Mutating a minibinder against a Roadblock/LAMTOR2 domain protein

The starting design is an 85-residue minibinder of four helices, and the model cannot place it on the target with any certainty. That target is a Roadblock/LAMTOR2 domain-containing protein from bacteria of the candidate phyla. All structures and binding outcomes here come from prediction, and none has been measured.

Target sequence: MKKLVLDEPTVRDVERLLKIFIQDTKVLNVIIINTSGQVLFQTGMKKDNYFTQSLGALCSGIYNATKSIAKLVKEDYFFTLFQEGKKFSFFYFAINDDLIIVSLFSKDTIIGVVQTLTKKLSENIIKLMKEESEEKMTFDSEFKDEIDNIIDNIFK

Starting binder: SNSKMTKADVARGLDLLQKILMSVKRGRPKDIEEYTNQLLQVARDAKEPLIISLGEDFQRAVGDGNREAQKELFKAILAQVRRRQ

This is the structural model for those sequences.
Amino acid sequence: MKKLVLDEPTVRDVERLLKIFIQDTKVLNVIIINTSGQVLFQTGMKKDNYFTQSLGALCSGIYNATKSIAKLVKEDYFFTLFQEGKKFSFFYFAINDDLIIVSLFSKDTIIGVVQTLTKKLSENIIKLMKEESEEKMTFDSEFKDEIDNIIDNIFK
Amino acid sequence: SNSKMTKADVARGLDLLQKILMSVKRGRPKDIEEYTNQLLQVARDAKEPLIISLGEDFQRAVGDGNREAQKELFKAILAQVRRRQ
């Protein structure tokens, strides 16, 4: 599995968000994949690697296969998909054109709760990744004034 | 003997300062404490008494919730580590 290019504090924060999401929604499993089908994070009931990798690849396939339909209606991509089975359901949410949150759940979980809390989770993950991208500025002497402004804003 | 920070010590010090700053931004007090302790250890191993004193004052300012002192002490530590480049 290819490791995500995020720093350790950001990885821990994403993992904390996923654990809270499980607690609040009671979904069986939640993963974050990229649109290439690579699994970047997973939390919930332990599944073998074949299950997790297959779910990621198939959800990526669905996302990519429906892009042509999206373009017919002048969308870049569809944000969500809900598939309801007799025993289990899954729901995915495209955070952006690169990342997808996928949840697997039983009848113990209400889809409306999953939808609402997945949107909040998505917003928090975007915020963390934006903050980490901004943090990659070095304490290089050529950027003194910019660094001083960043420090001043953080300690406000 | 008066040890001084090596180039590796400076690089690690700057990396730790960046992590401290982001931990403050994200409101992660456990991470602030952990990275500050690591920075203090680099300074102690390098026998840098001014950086040690500033780092200990920064820890106190964090514990007191004094954001203005935190800001000024952080800037002072950063300046001292940079002077050893």

Mutations are always in the binder, and each design is compared with its parent, the best design up to that point.

The first design carries F58M in helix 3, where the phenylalanine has no assignable partner because the parent's position is unsettled. For the F58M variant, the predicted binding affinity holds steady. The binder still has no defined place on the target, and the mutation is not kept.

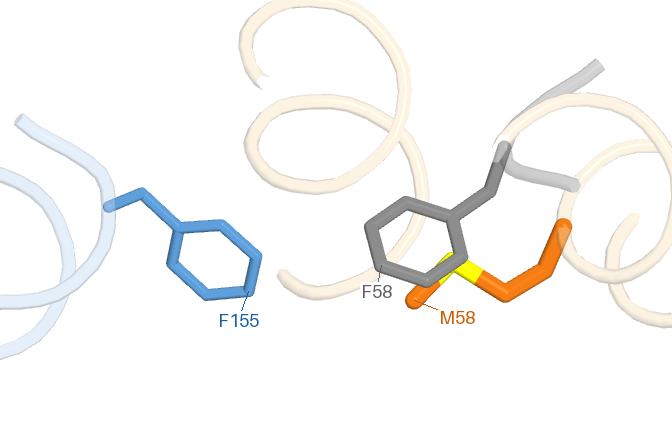
F58M near target F155, with the old side chain in gray, the new one in orange and target residues in blue. Here and below, any dashes link polar atoms that lie close in one sampled model; the description keeps to bonds found in a majority of the models.

Next come K4P in the opening loop, I52T in helix 3 and F74Y in helix 4, again at positions without known partners. Following these mutations, the modelled complex is about equally stable. Y74 lies against target I151 and F155, while P4 and T52 find nothing lasting. The starting design remains the parent.

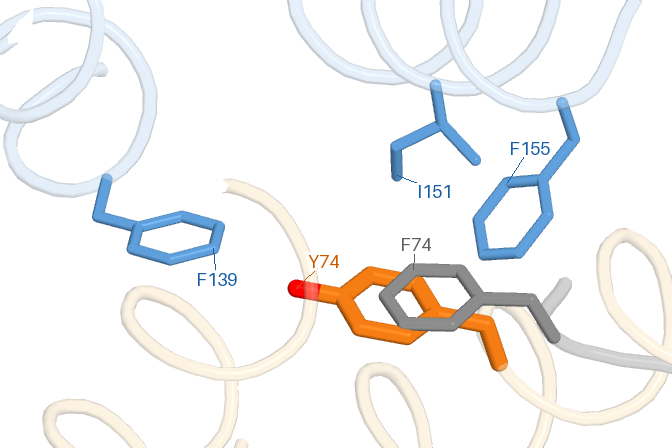
F74Y with target F139, I151 and F155.

K19Y replaces a helix 1 lysine whose contacts are likewise undefined. Binding after K19Y is predicted to be far stronger, and this design becomes the parent. The binder now has a definite pose, with Y19 resting on target D7, E8 and P9. An aromatic ring is a good partner for proline, and its flat face probably fixes helix 1 in a way the flexible lysine cannot.

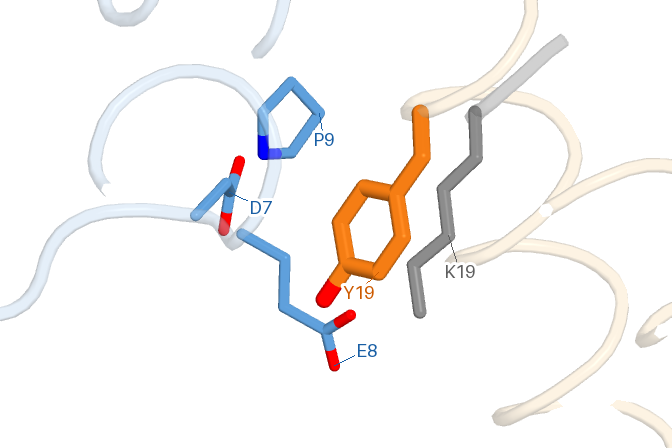
K19Y with target D7, E8 and P9.

M22E changes a helix 1 methionine that lies against target P9, E131 and E135 and makes a backbone hydrogen bond with E135. For this variant, the computed affinity declines steeply, and the pose becomes uncertain. The likely trouble is a carboxylate placed between glutamates, where it would be both repelled and partly shut off from water.

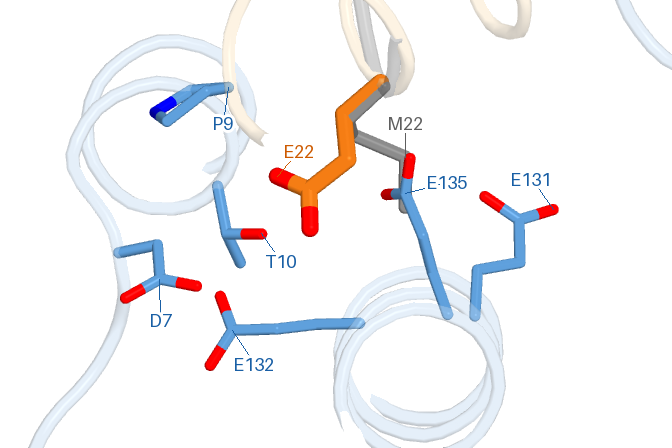
M22E laid onto the parent's pose, with target P9, E131, E132 and E135.

L17Y, Q18G, Y19N and R26I all fall in helix 1. On the target, L17 grazes F139, Q18 touches K136 and F139, and Y19 covers D7 to P9. R26 forms salt bridges with D13 and E131 and hydrogen bonds with T10 and the backbone of L128. Following these mutations, the predicted complex is much less stable, with no reliable placement. Losing the ring at 19 and the charge at 26 are plausible causes, though this design cannot separate them.

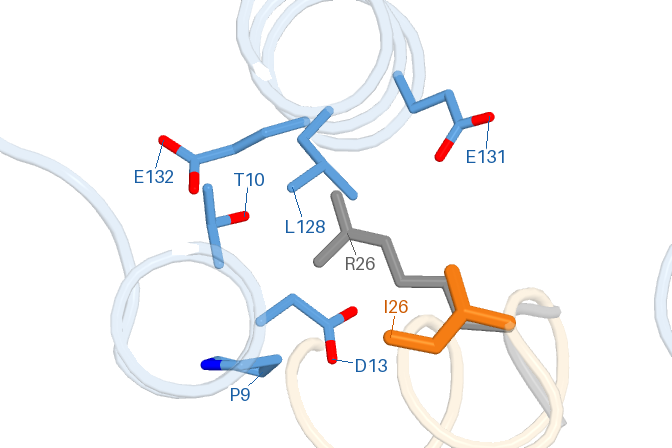
R26I laid onto the parent's pose, with target T10, D13, L128 and E131.

M22L returns to the methionine beside target P9, E131 and E135. Binding after M22L is expected to be about the same. Leucine keeps P9, E135 and the backbone hydrogen bond and touches E132 in place of E131, while binder R12 loses its salt bridge to target E8. Either uncharged, greasy side chain seems to serve here, and the parent keeps methionine.

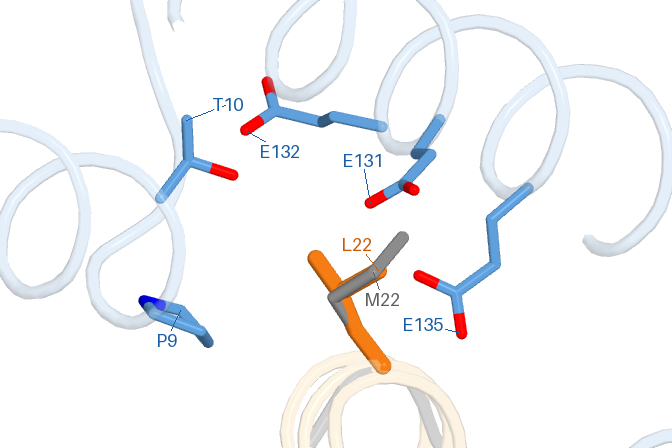
M22L with target P9, E131, E132 and E135.

Q18G, this time alone, removes the side chain that meets target K136 and F139. For the Q18G variant, the predicted affinity holds steady. Glycine only brushes F139, but binder L14 now reaches that ring and K25 pairs with target E135. Binder L21 and M22 lose contacts with E135, and K75 with target D148. The glutamine appears dispensable, though the parent stays unchanged.

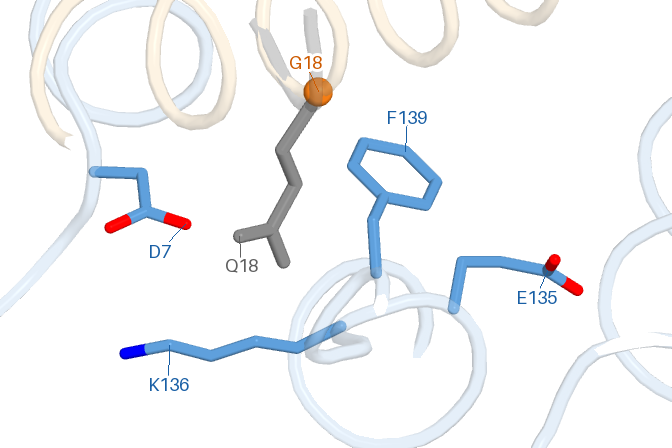
Q18G with target E135, K136 and F139.

The next design combines K25R in helix 1 with R67Y, Q70R and F74L in helix 4. K25 lies along target E131 and I154, the other three all touch F155, and F74 also reaches F139 and I151. Following these mutations, the modelled complex is much less stable. R25 gains a salt bridge to target E135, but L74 retains only F155, and both Y67 and binder L21 draw away from that ring. Poorer coverage of this hydrophobic patch is a reasonable explanation, without implicating any one mutation.

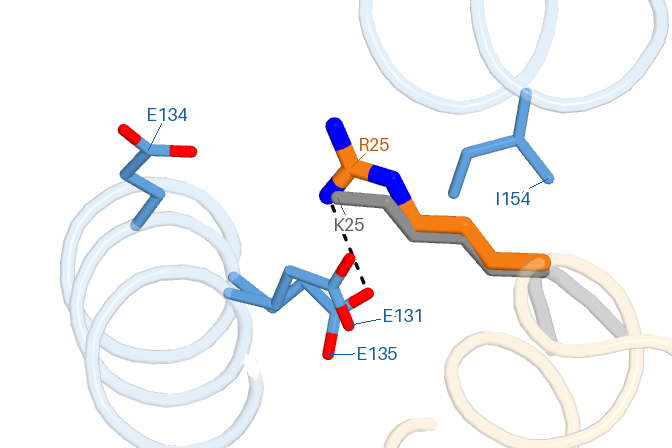
K25R with target E131, E134, E135 and I154.

L78K alters a helix 4 leucine that rests on target F139. Binding after L78K is predicted to be weaker. The lysine still reaches F139, and helix 1 rearranges its contacts, gaining polar ones with target D7 and E135 while giving up others. Those gains presumably fail to cover the cost of bringing a charge into a hydrophobic patch.

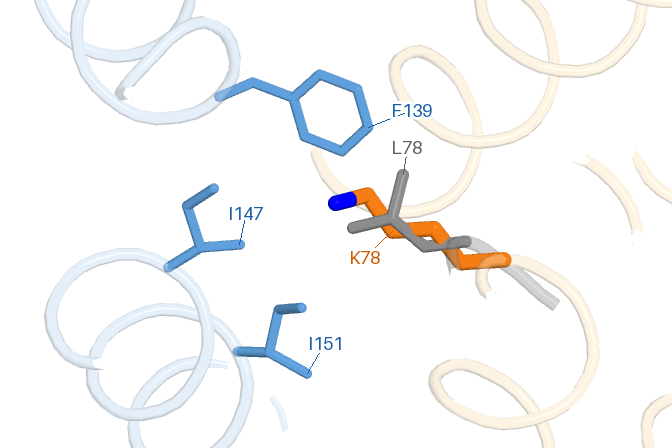
L78K with target F139, I147 and I151.

Y19R exchanges the ring over target D7, E8 and P9 for arginine. For the Y19R variant, the computed affinity declines sharply, and the binder loses its defined position. A positive charge looks attractive beside two acids, but arginine, like the original lysine, apparently cannot replace the ring's fit against P9.

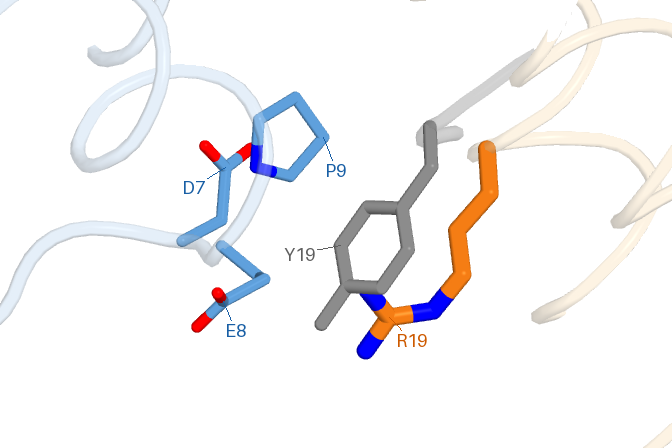
Y19R with target D7, E8 and P9.

Y19E puts the opposite charge in place of the same tyrosine. Following Y19E, the predicted complex is far less stable, again without a settled pose. Repulsion from target D7 and E8 may contribute, but since neither charge substitutes for tyrosine, the missing aromatic surface is the simpler explanation.

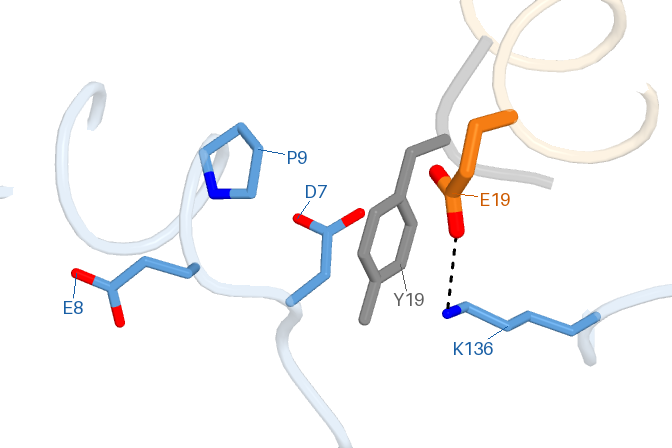
Y19E with target D7, E8, P9 and K136.

R82F replaces a helix 4 arginine that hydrogen bonds to the backbone of target F139. Binding after R82F is expected to be weaker. Phenylalanine lies against target F139, D140 and S141, and binder L14 and L17 also close on F139, while the hydrogen bond and some helix 1 contacts with target E135 and K136 disappear. The ring may suit this rather polar stretch poorly, but the contacts give no clear answer.

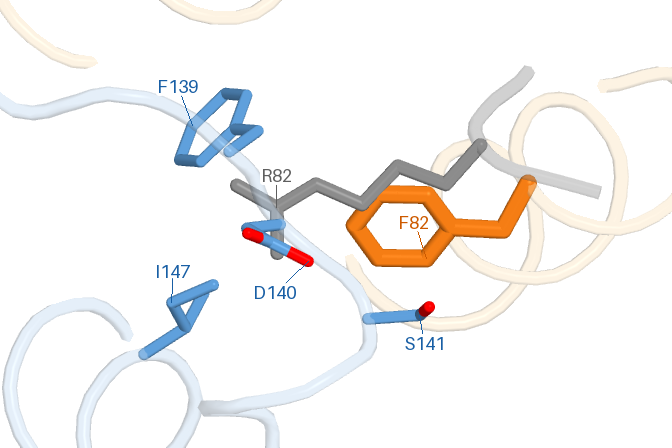
R82F with target F139, D140, S141 and I147.

Q18E makes an acid of the glutamine next to target K136 and F139. For the Q18E variant, the predicted affinity declines. E18 keeps F139 but sits close to target D7, and binder R26 loses its hydrogen bond to the backbone of target L128. Since glycine is tolerated here, repulsion from D7 is a likelier cause than the loss of glutamine.

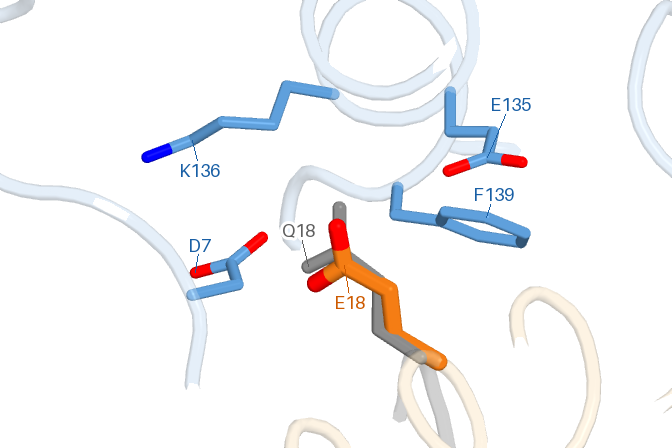
Q18E with target D7, E135, K136 and F139.

E34Q in helix 2 comes together with Q70L, K71L and R82Y in helix 4. On the target, E34 forms a salt bridge with R12, Q70 and K71 flank F155, K71 also touches D152, and R82 bonds to the F139 backbone. Following these mutations, the modelled complex is much less stable, and no dependable pose remains. Stripping charged and polar groups from several edges of the interface may be responsible, but the individual effects are unknown.

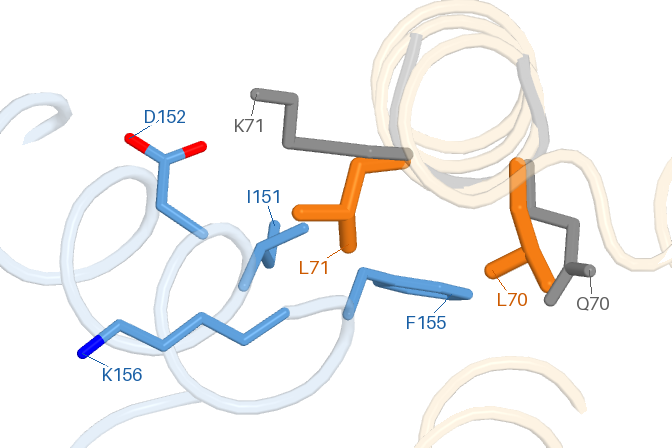
K71L and Q70L laid onto the parent's pose, with target I151, D152, F155 and K156.

Q18K, Q38E, F74Y and Q85R make up the next design. Q18 touches target K136 and F139, and F74 touches F139, I151 and F155, whereas Q38 in helix 2 and the terminal Q85 have no regular partners. Binding after these mutations is predicted to be stronger, and all four pass into the new parent. K18 keeps F139 and forms a salt bridge with target D7, while Y74 holds I151 and F155. R85 stays free, and E38 sits near the like charge of target E8. The K18 bridge is an appealing explanation, as it reverses the repulsion seen with Q18E, but it is not tested alone.

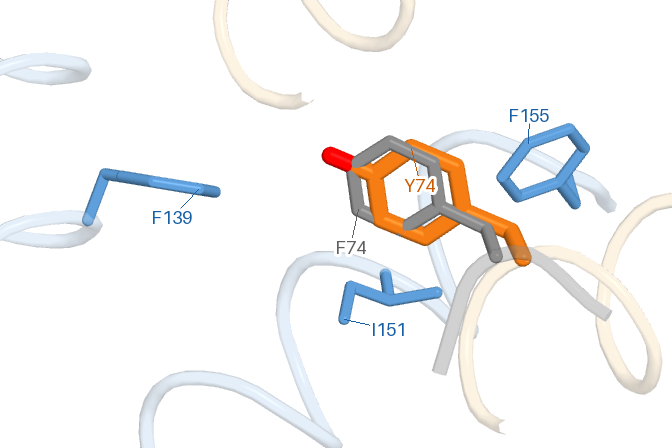
F74Y with target F139, I151 and F155.

R26H changes an arginine that, in this parent, bridges target D13 and E135 and hydrogen bonds to T10 and the backbone of P9. For the R26H variant, the computed affinity declines greatly. Histidine keeps just a hydrogen bond to D13, and binder M22 slips off target D7. Shorter and mostly neutral, histidine probably cannot tie together acids on separate target helices.

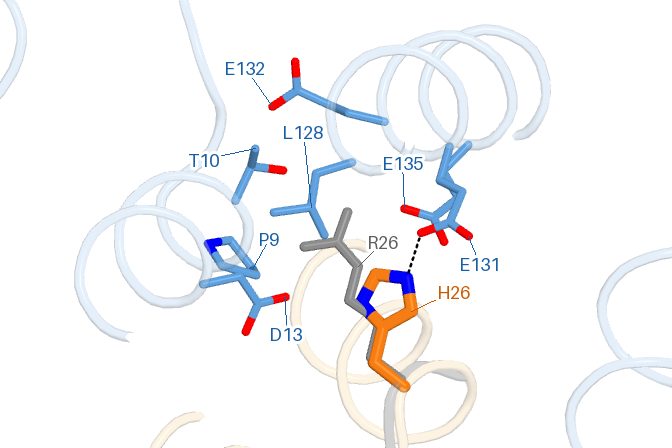
R26H with target P9, T10, D13 and E135.

L21M, S23D and R26S in helix 1 are joined by K75I in helix 4. On the target, L21 nestles among F139, I151, I154 and F155, S23 skims P9, R26 bridges D13 and E135, and K75 touches D148 and I151 and pairs with D152. Following these mutations, the predicted complex is far less stable, and its pose is unresolved. Given R26H, losing the arginine could be enough, although removing K75 and adding an aspartate also work against an acidic surface.

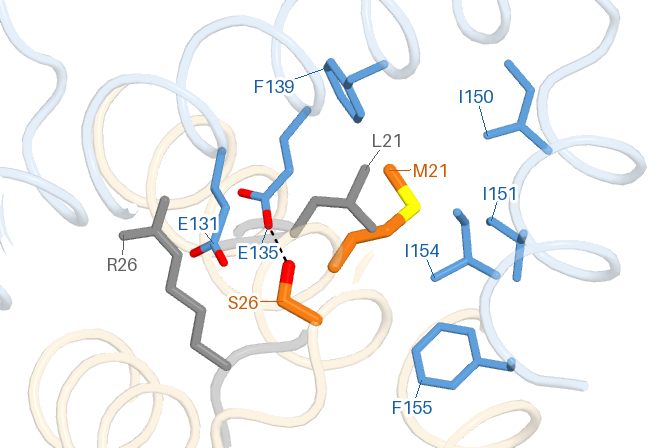
L21M and R26S with target E135, F139, I151, I154 and F155.

Another design brings together M22L, K25R and R82M. M22 now touches target D7 and P9, K25 lies on I154 and pairs with E135, and R82 has only glancing contact with F139, S141 and I147. Binding after these mutations is predicted to be stronger, and all three are kept. L22 fits among target P9, E131, E132 and E135, restoring the backbone hydrogen bond, and R25 pairs with E134. Binder L21 regains target E135 and R26 regains L128, although K18 lets go of D7 and M82 has no consistent partner. Helix 1 seems better seated, but M22L alone was neutral in an earlier parent and K25R also appeared in a poorer design, so the credit stays with the combination.

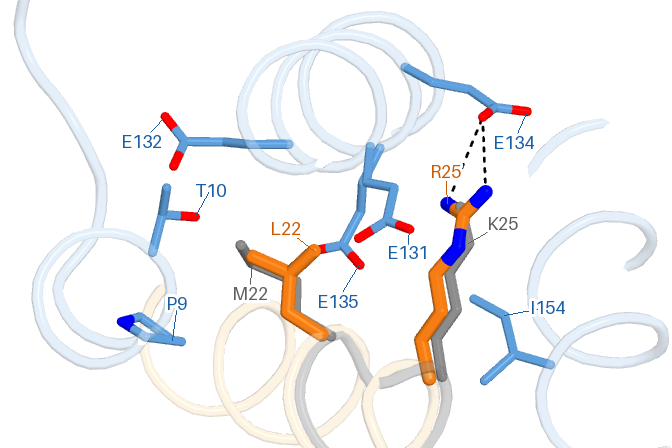
M22L and K25R with target P9, E131, E132, E134, E135 and I154.

This last design is the best of the run, with a well-defined modelled interface and far stronger predicted binding than the start. It carries Q18K, K19Y, M22L, K25R, Q38E, F74Y, R82M and Q85R.

Final binder: SNSKMTKADVARGLDLLKYILLSVRRGRPKDIEEYTNELLQVARDAKEPLIISLGEDFQRAVGDGNREAQKELYKAILAQVMRRR

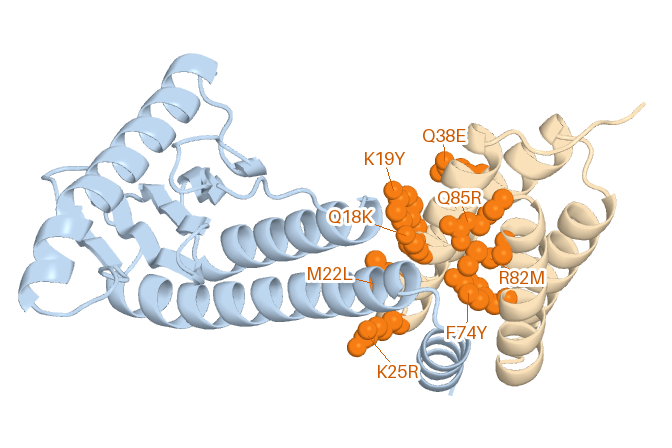
The final complex, with the target in pale blue, the binder in pale orange and side chains that differ from the start as orange spheres.

The predictions favor a binder whose first helix offers tyrosine at 19 against target D7, E8 and P9, and arginine at 26 among T10, D13, L128 and the nearby glutamates. Between them, position 22 suits leucine or methionine. The target's hydrophobic patch of F139, I151, I154 and F155 is covered by binder L21, V24 and L78 and an aromatic ring at 74, though of these only L78 is tested alone. Around this core, binder R12, R25, R28, K75 and R85 meet target acids, while binder D31 and E34 pair with the target's arginines, R12 for both and R16 for D31. The changes the predictions disfavor are an acid at 18 or 22, a charged replacement for Y19, a shorter residue at 26, lysine at 78 and phenylalanine at 82.